# Nanobody design against a Cyanidiaceae ribosomal protein/NADH dehydrogenase domain-containing protein

Target sequence: MAWVARLSITFHELRFIYHTQAPSSAGVRAFLERHYATVKELNPGLPIYVRPSDGVPEPYVAARIGGGEYLKREAGGQSADGVMRLLEQMVAVTPPLDPLMRRHQLADVV

Starting nanobody (numbered sequentially, not by an antibody scheme): QVQLQESGGGLVQAGGSLRLSCATSTHLSRIYAMAWFRQAPGKEREFVAVLNLRTDSTDYANSVKNRFTISRDNAKNTVYLQMNSLKPEDTAVYYCAAVSLSGRLTSGELGINWGQGTQVTVSS

Here is the predicted structure of the unmutated complex.
Amino acid sequence: MAWVARLSITFHELRFIYHTQAPSSAGVRAFLERHYATVKELNPGLPIYVRPSDGVPEPYVAARIGGGEYLKREAGGQSADGVMRLLEQMVAVTPPLDPLMRRHQLADVV
Amino acid sequence: QVQLQESGGGLVQAGGSLRLSCATSTHLSRIYAMAWFRQAPGKEREFVAVLNLRTDSTDYANSVKNRFTISRDNAKNTVYLQMNSLKPEDTAVYYCAAVSLSGRLTSGELGINWGQGTQVTVSS
């Protein structure tokens, strides 16, 4: 899991949007149960928003990069490990944040 | 949606070199980043290299550092992967990926688009 800690130096924030009951979101729900604690522990300063939304047609993962752009990955039909692979790919294709920009990251707001 | 076409794969002996190409359907200035991934038989697709087209920064998987080089040619709308000192462990299907705006996403949303892959086989 060496890459997981890179989420906080790569993204300004991370979002998980999913349906609480639909089968297409089962992998995101399983990811939250199995992997979220590790992701949060390795990235304590990264804002992570977990948004159940039963109005969405498909679940997704989104990460804010640079000047307000979002890198979005559709997550419907993925397993829990599939969601981890989506995150790994998102990190791999995104350059780390400018060190000055990283200074604006704060602990998660509740 | 950006379309990607890989080429340059083939059979090569260990220690040899290949250059992969990924041609895009749009000007590279419209793309945020280009990356190479690979997938060996029975394994998951793994990261190889990335080029940020906004900053020209690069990064590489540890297994290919100092042997592989990612580069671009803006005039040809093409990104390359120069692979030197090839090993049998480099045998895989190589995919290029582009981080760009998606036609189905709201303004400012980026997606990852994949090519179809090109086979690289390194014999011992």
């Amino acid at each position: 899991m060496a890459w997981v800690a890179r989420l906080s130096i790569t993204f300004h924030e991370l979002r998980f949007i999913y349906h609480t009951q639909a089968p297409s979101s089962a992998g995101v729900r399983a990811f939250l149960e199995r992997h979220y604690a590790t992701v949060k522990e390795l990235n304590p300063g990264l804002p992570i928003y977990v948004r159940p939304s039963d109005g969405v047609p498909e679940p997704y993962v989104a990460a804010r990069i640079g000047g307000g752009e979002y890198l979005k990955r559709e997550a419907g039909g993925q397993s829990a490990d599939g969601v981890m692979r989506l995150l790994e790919q998102m990190v791999a294709v995104t350059p780390p944040l400018d060190p000055l920009m990283r200074r604006h990251q704060l602990a998660d707001v509740v | 949606q950006v379309q990607l076409q890989e080429s340059g794969g083939g059979l090569v002996q260990a220690g040899g070199s290949l250059r992969l190409s990924c041609a895009t359907s749009t000007h590279l200035s419209r793309i945020y980043a280009m990356a190479w991934f690979r997938q060996a038989p029975g394994k998951e697709r793994e990261f190889v290299a990335v080029l940020n087209l906004r900053t020209d920064s690069t990064d590489y998987a540890n297994s290919v550092k100092n042997r592989f080089t990612i580069s671009r040619d803006n005039a040809k709308n093409t990104v390359y992967l120069q692979m030197n000192s090839l090993k049998p462990e480099d045998t895989a299907v190589y995919y290029c990926a582009a981080v760009s705006l998606s036609g189905r996403l709201t303004s400012g949303e980026l997606g990852i688009n994949w090519g179809q892959g090109t086979q690289v086989t390194v014999s011992s």

None of these binders was made or assayed, so all structures and binding effects are predictions.

## 1. Ala33Ser

Ala33Ser ranked better than the starting design and became the parent. In CDR1, alanine had only grazed the target's Val93, whereas serine hydrogen-bonded to its backbone. A small hydroxyl probably suits this spot because it reaches a polar partner with little added bulk.

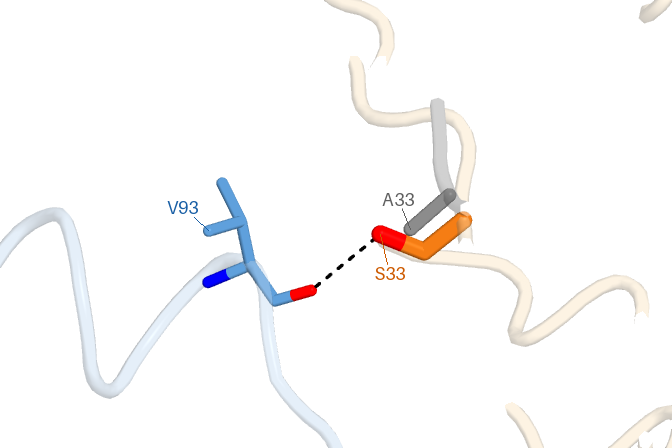
Ala33Ser beside the target's Val93, with the old side chain gray, the new one orange and the target blue. The close-ups each come from a single predicted structure, whose polar contacts are dashed; a bond that most other predictions lack is treated as absent in the text.

## 2. Arg54His+Ile112Trp

Computed binding fell sharply with Arg54His+Ile112Trp. His54 in CDR2 leaned more firmly on the target's Glu69 than arginine had, but Trp112 in CDR3 kept only Val93 of isoleucine's partners, losing Arg73. The pose shifted, breaking the binder's Glu109 salt bridge to target Lys72 and Leu110's links to target Glu69 and Tyr70. Tryptophan may have been too large, though neither swap was tried alone.

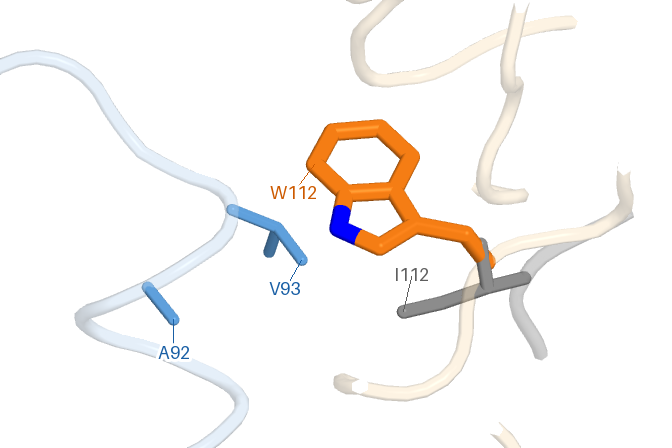
Ile112Trp near the target's Ala92 and Val93, with the old binder laid onto the new pose.

## 3. Leu110Trp

Leu110Trp underperformed in silico. This CDR3 leucine lay against the target's Ile65, Glu69 and Leu71, with backbone hydrogen bonds to the strand residues Tyr70 and Lys72. Tryptophan kept all of these and added packing against Tyr70, so the contacts do not explain the decline.

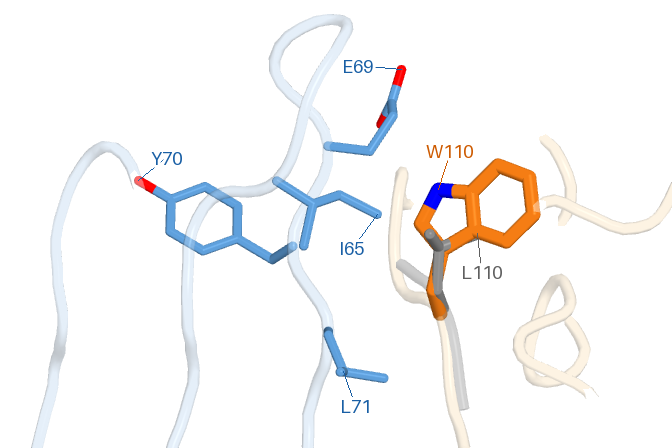
Leu110Trp with the target's Ile65, Glu69, Tyr70 and Leu71.

## 4. Gly108Thr+Gly111Thr

Gly108Thr+Gly111Thr was predicted to strengthen binding, and both CDR3 swaps were carried forward. Gly108 had only skimmed the target's Glu69 and Tyr70; Thr108 rested against Glu69 and made a backbone hydrogen bond with Tyr70. Position 111 remained at the fringe of target Leu71 and Lys72. Threonine favors extended backbones, so either swap may have steadied the loop along the target strand.

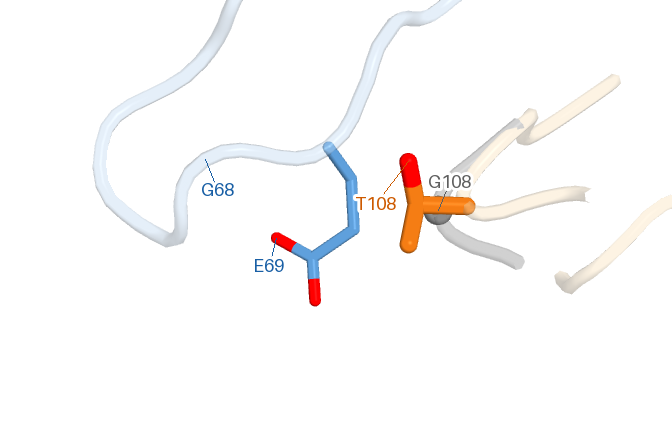
Gly108Thr next to the target's Gly68 and Glu69.

## 5. Ala35Pro+Leu110Asn

Ala35Pro+Leu110Asn ranked far worse than the parent. Pro35 in CDR1 pressed closer to the target's Val93 than alanine had, but Asn110 held none of leucine's contacts. The binder moved, gaining contacts with target Pro95 and Ile65 while its framework Phe37 left Gln89 and Glu44 lost its salt bridge to Arg85. A short polar residue at 110 or a proline distorting the fold could be responsible.

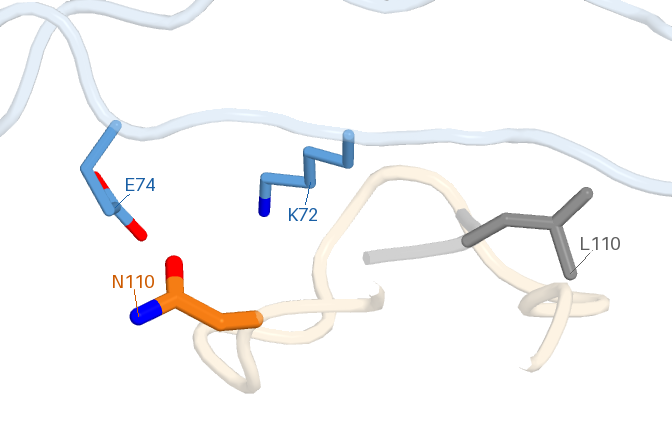
Leu110Asn near the target's Lys72 and Glu74, with the old binder laid onto the new pose.

## 6. Leu110Gln+Ile112Val

Leu110Gln+Ile112Val was expected to reduce affinity greatly. Gln110 lost leucine's packing and backbone bonds, merely brushing the target's Lys72 and Arg73. Val112 still met target Arg73 but no longer reached Val93. The pose changed, and framework Trp114 came away from target Gln89. Together, the swaps probably removed too much nonpolar surface from CDR3.

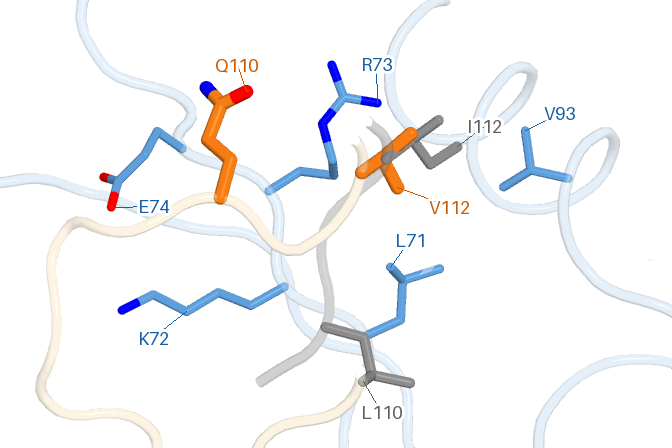
Leu110Gln+Ile112Val by the target's Leu71, Lys72, Arg73 and Val93, with the old binder laid onto the new pose.

## 7. Leu110Met

Leu110Met left computed binding about the same, so leucine stayed. Methionine lost the target's Ile65 but retained Glu69, Leu71 and both backbone bonds. A flexible nonpolar chain of similar size appeared to be an adequate substitute.

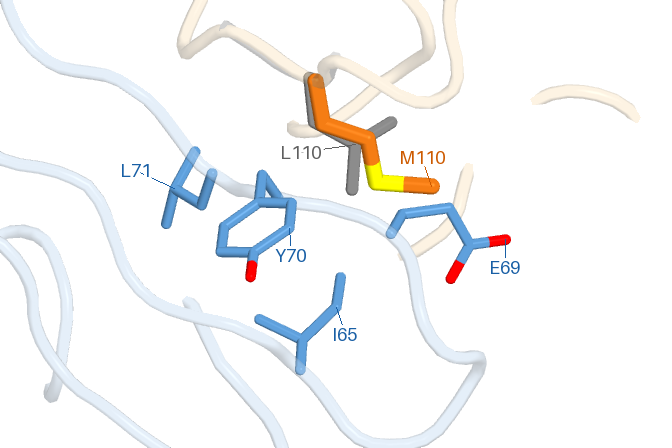
Leu110Met with the target's Ile65, Glu69, Tyr70 and Leu71.

## 8. Tyr32Lys

Tyr32Lys ranked level with the parent and was not kept. This CDR1 position traded tyrosine's packing against the target's Ile65 for a salt bridge with Glu69, while the binder's Leu110 picked up contact with target Tyr70. The charge pair may only have offset the lost packing.

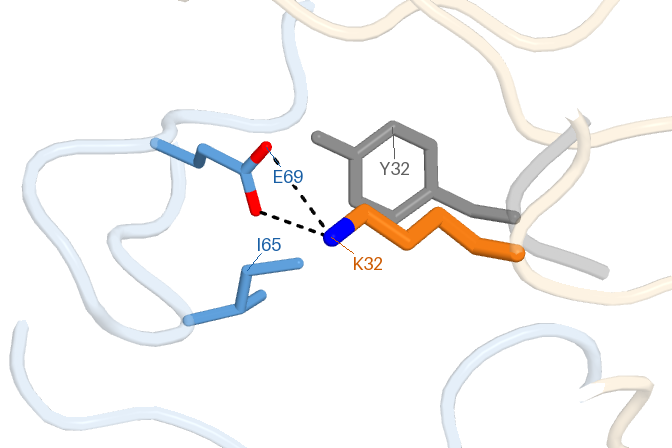
Tyr32Lys beside the target's Ile65 and Glu69.

## 9. Leu110His

Leu110His was predicted to weaken binding. Histidine preserved leucine's contacts and added a hydrogen bond to the backbone of target Tyr70. Elsewhere, the binder's Ser33 and Val50 gained the target's Pro95, but its Phe37 and Glu44 lost hold of target Gln89 and Arg85. Given the tryptophan result, a rigid ring may fit here less comfortably than a flexible chain.

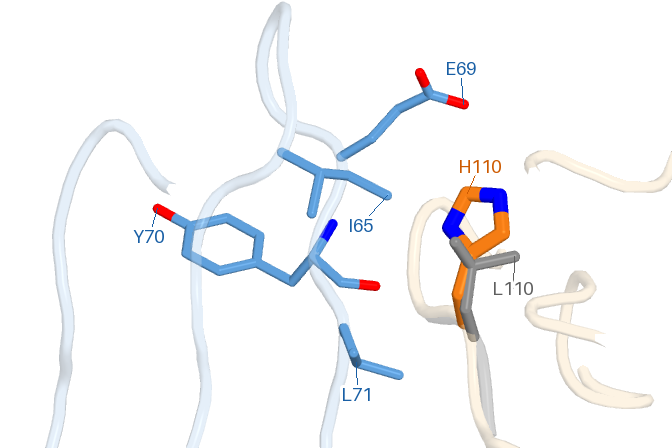
Leu110His with the target's Ile65, Glu69, Tyr70 and Leu71.

## 10. Glu109Asp

Glu109Asp made no appreciable difference in silico, and glutamate remained. Both acids at this CDR3 position lay against the target's Lys72 and formed a salt bridge with it. The long, mobile lysine could presumably accommodate either length.

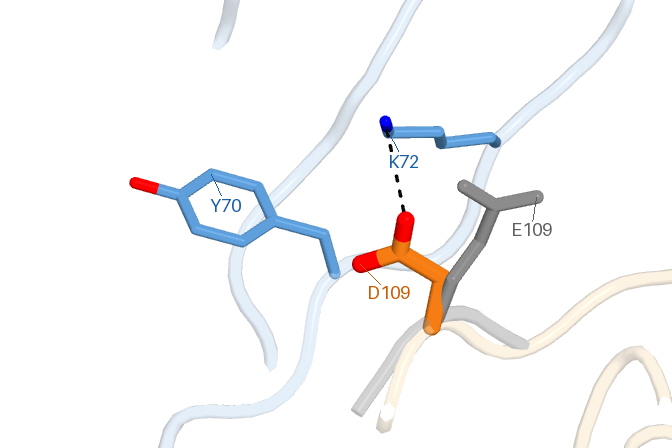
Glu109Asp near the target's Tyr70 and Lys72.

## 11. Tyr32Asn

With Tyr32Asn, predicted affinity held steady and the parent was retained. Asparagine gave up tyrosine's packing against the target's Ile65 and made only glancing contact with that residue and Glu69. This suggested that position 32 contributed little.

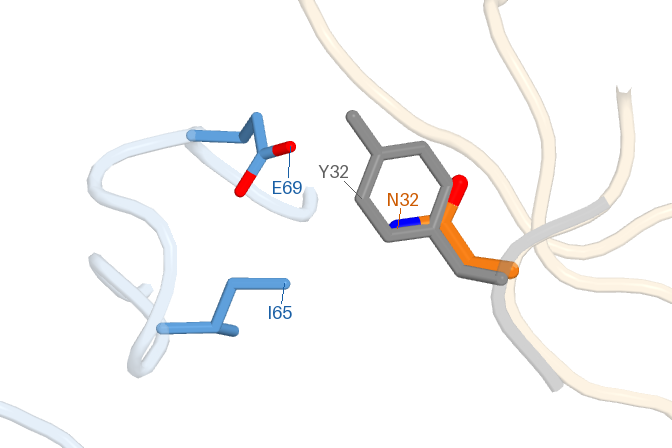
Tyr32Asn beside the target's Ile65 and Glu69.

## 12. Val99Thr+Ile112Ala

Val99Thr+Ile112Ala underperformed by a wide margin. In the parent, both CDR3 residues touched the target's Val93, and Ile112 also met Arg73. The variant could not be placed reliably on the target, so its contacts were unknown. Making one residue polar and shortening the other plausibly stripped the nonpolar cover from Val93.

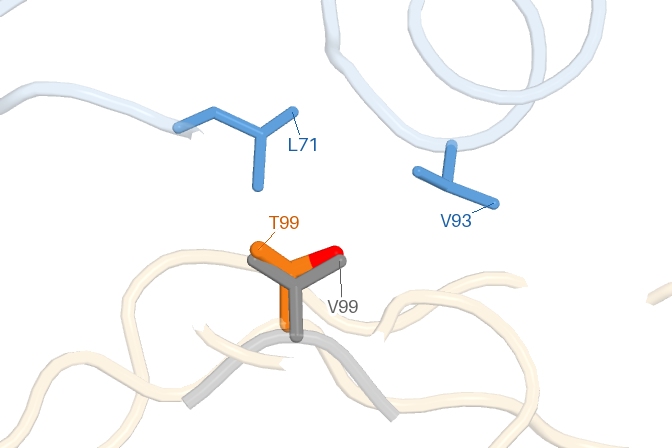
Val99Thr near the target's Leu71 and Val93.

## 13. Ser33Asn+Ile112Val

Computed binding went down steeply for Ser33Asn+Ile112Val. Asn33 kept the hydrogen bond to the target's Val93 backbone and added packing there, while the binder's Val50 and Leu110 gained target Pro95 and Tyr70, respectively. As in variant 6, however, Val112 fell short of target Val93 and Trp114 lost target Gln89. The repeat pointed toward valine being too small, without isolating it.

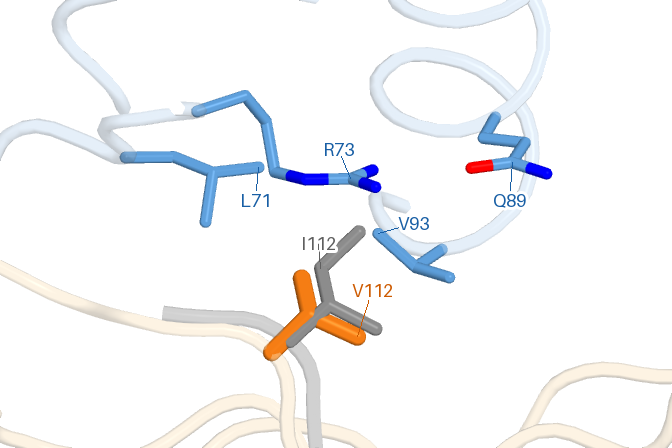
Ile112Val among the target's Leu71, Arg73, Gln89 and Val93.

## 14. Asn52Phe+Glu109Ile

Asn52Phe+Glu109Ile outperformed the parent in silico and replaced it. In CDR2, asparagine had touched only the target's Pro95, whereas phenylalanine spread across Val93, Thr94 and Pro95; the neighboring binder residue Val50 lost Val93. Ile109 gave up the salt bridge but still lay against target Lys72. The ring may suit this largely nonpolar patch at the helix end, and isoleucine may suit lysine's hydrocarbon stem, but their effects could not be separated.

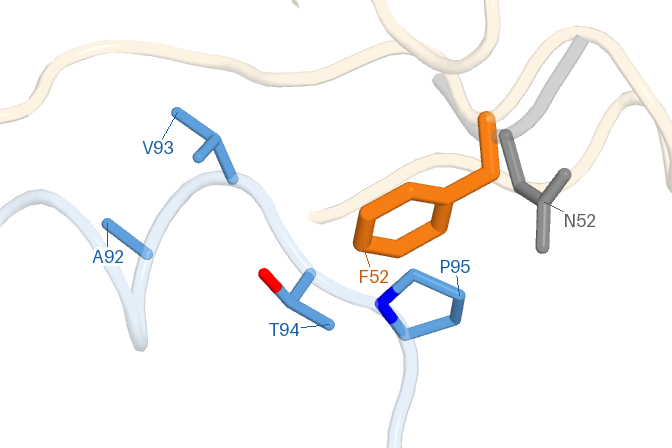
Asn52Phe over the target's Ala92, Val93, Thr94 and Pro95.

## 15. Leu101Met

Leu101Met ranked about even with the new parent and was dropped. Methionine at this CDR3 position settled against the target's Glu69, which leucine had scarcely reached. Nonpolar contact with an acidic residue probably offered little.

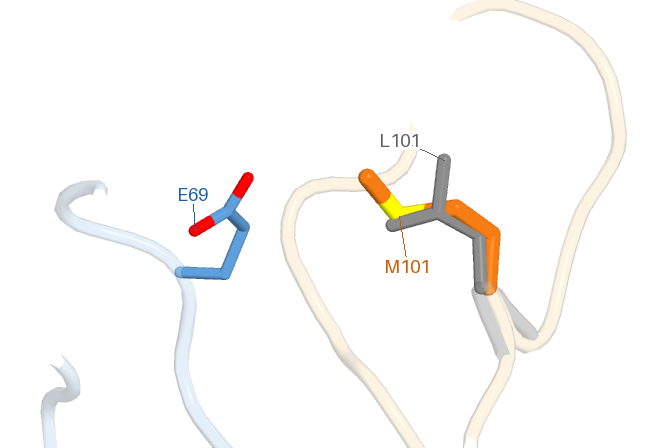
Leu101Met next to the target's Glu69.

## 16. Leu110Gln+Ile112Phe

Leu110Gln+Ile112Phe was expected to leave affinity essentially unchanged, and the parent stood. Gln110 kept the target's Ile65, Leu71 and both backbone bonds, and hydrogen-bonded to Glu69 in place of packing against it. Phe112 added target Gln89 to Arg73 and Val93. The binder's Tyr32 moved from target Glu69 to Thr94 and Pro95, while its Arg54 formed a salt bridge with Glu69.

Unlike in variant 6, glutamine was tolerated, perhaps because position 112 still reached the target's Val93, though the parent also differed.

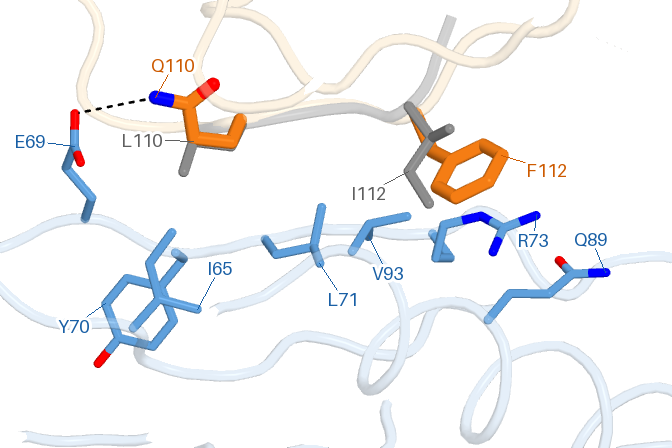
Leu110Gln+Ile112Phe with the target's Ile65, Glu69, Leu71, Arg73, Gln89 and Val93.

## 17. Tyr32Phe

Tyr32Phe had no clear effect on computed binding and was not adopted. In this parent, tyrosine touched the target's Ile65 and Glu69 and hydrogen-bonded to the latter. Phenylalanine lost only that bond, again suggesting a permissive position.

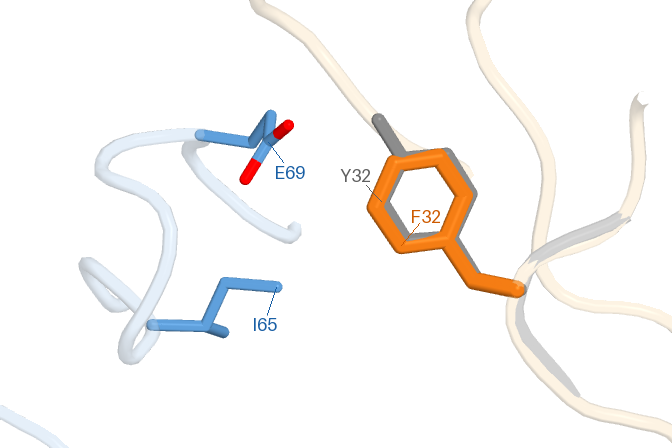
Tyr32Phe beside the target's Ile65 and Glu69.

## Final design and what the target favors

Variant 14 was the best overall, carrying Ala33Ser+Asn52Phe+Gly108Thr+Glu109Ile+Gly111Thr. It ranked far better than the start, with a confidently predicted interface.

Final sequence: QVQLQESGGGLVQAGGSLRLSCATSTHLSRIYSMAWFRQAPGKEREFVAVLFLRTDSTDYANSVKNRFTISRDNAKNTVYLQMNSLKPEDTAVYYCAAVSLSGRLTSTILTINWGQGTQVTVSS

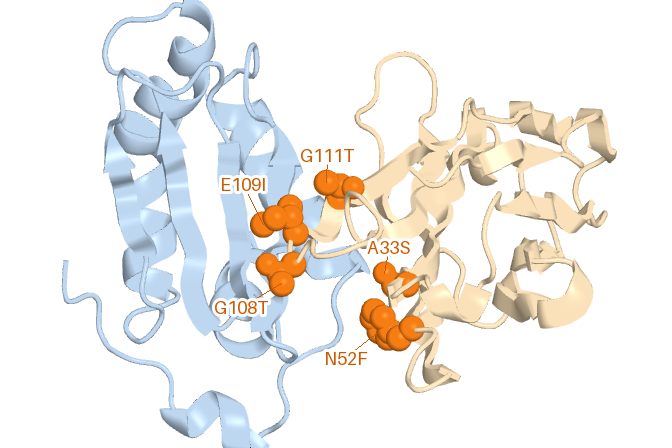
The final complex, with the target pale blue, the binder pale orange and side chains that differ from the start as orange spheres.

The predictions favor a binder that surrounds the target's Val93 with nonpolar side chains, here Phe37, Phe52, Val99 and Ile112, and bonds to its backbone through a small polar residue such as Ser33. Framework Phe47 and Trp114 extend the contact along the target helix to Ala92 and Gln89. Binder position 112 appears to need enough length to span target Arg73 and Val93. Isoleucine and phenylalanine did so, whereas every variant with alanine, valine or tryptophan ranked far worse, although each included a second swap.

The models also favor CDR3 pairing its backbone with the target's Tyr70 and Lys72, through binder positions 108 and 110. Threonines at 108 and 111 helped as a pair. Leucine or methionine suited 110, while the rings of tryptophan and histidine are best avoided, and asparagine and glutamine gave no sign of an advantage.

Extra polar contacts on the target's charged side chains earned little in the predictions. Binder position 32, near target Glu69, accepted varied chemistry, and the best design did without a salt bridge from position 109 to target Lys72. The calculations argue against trading away the cover on target Val93 or the strand pairing for such contacts.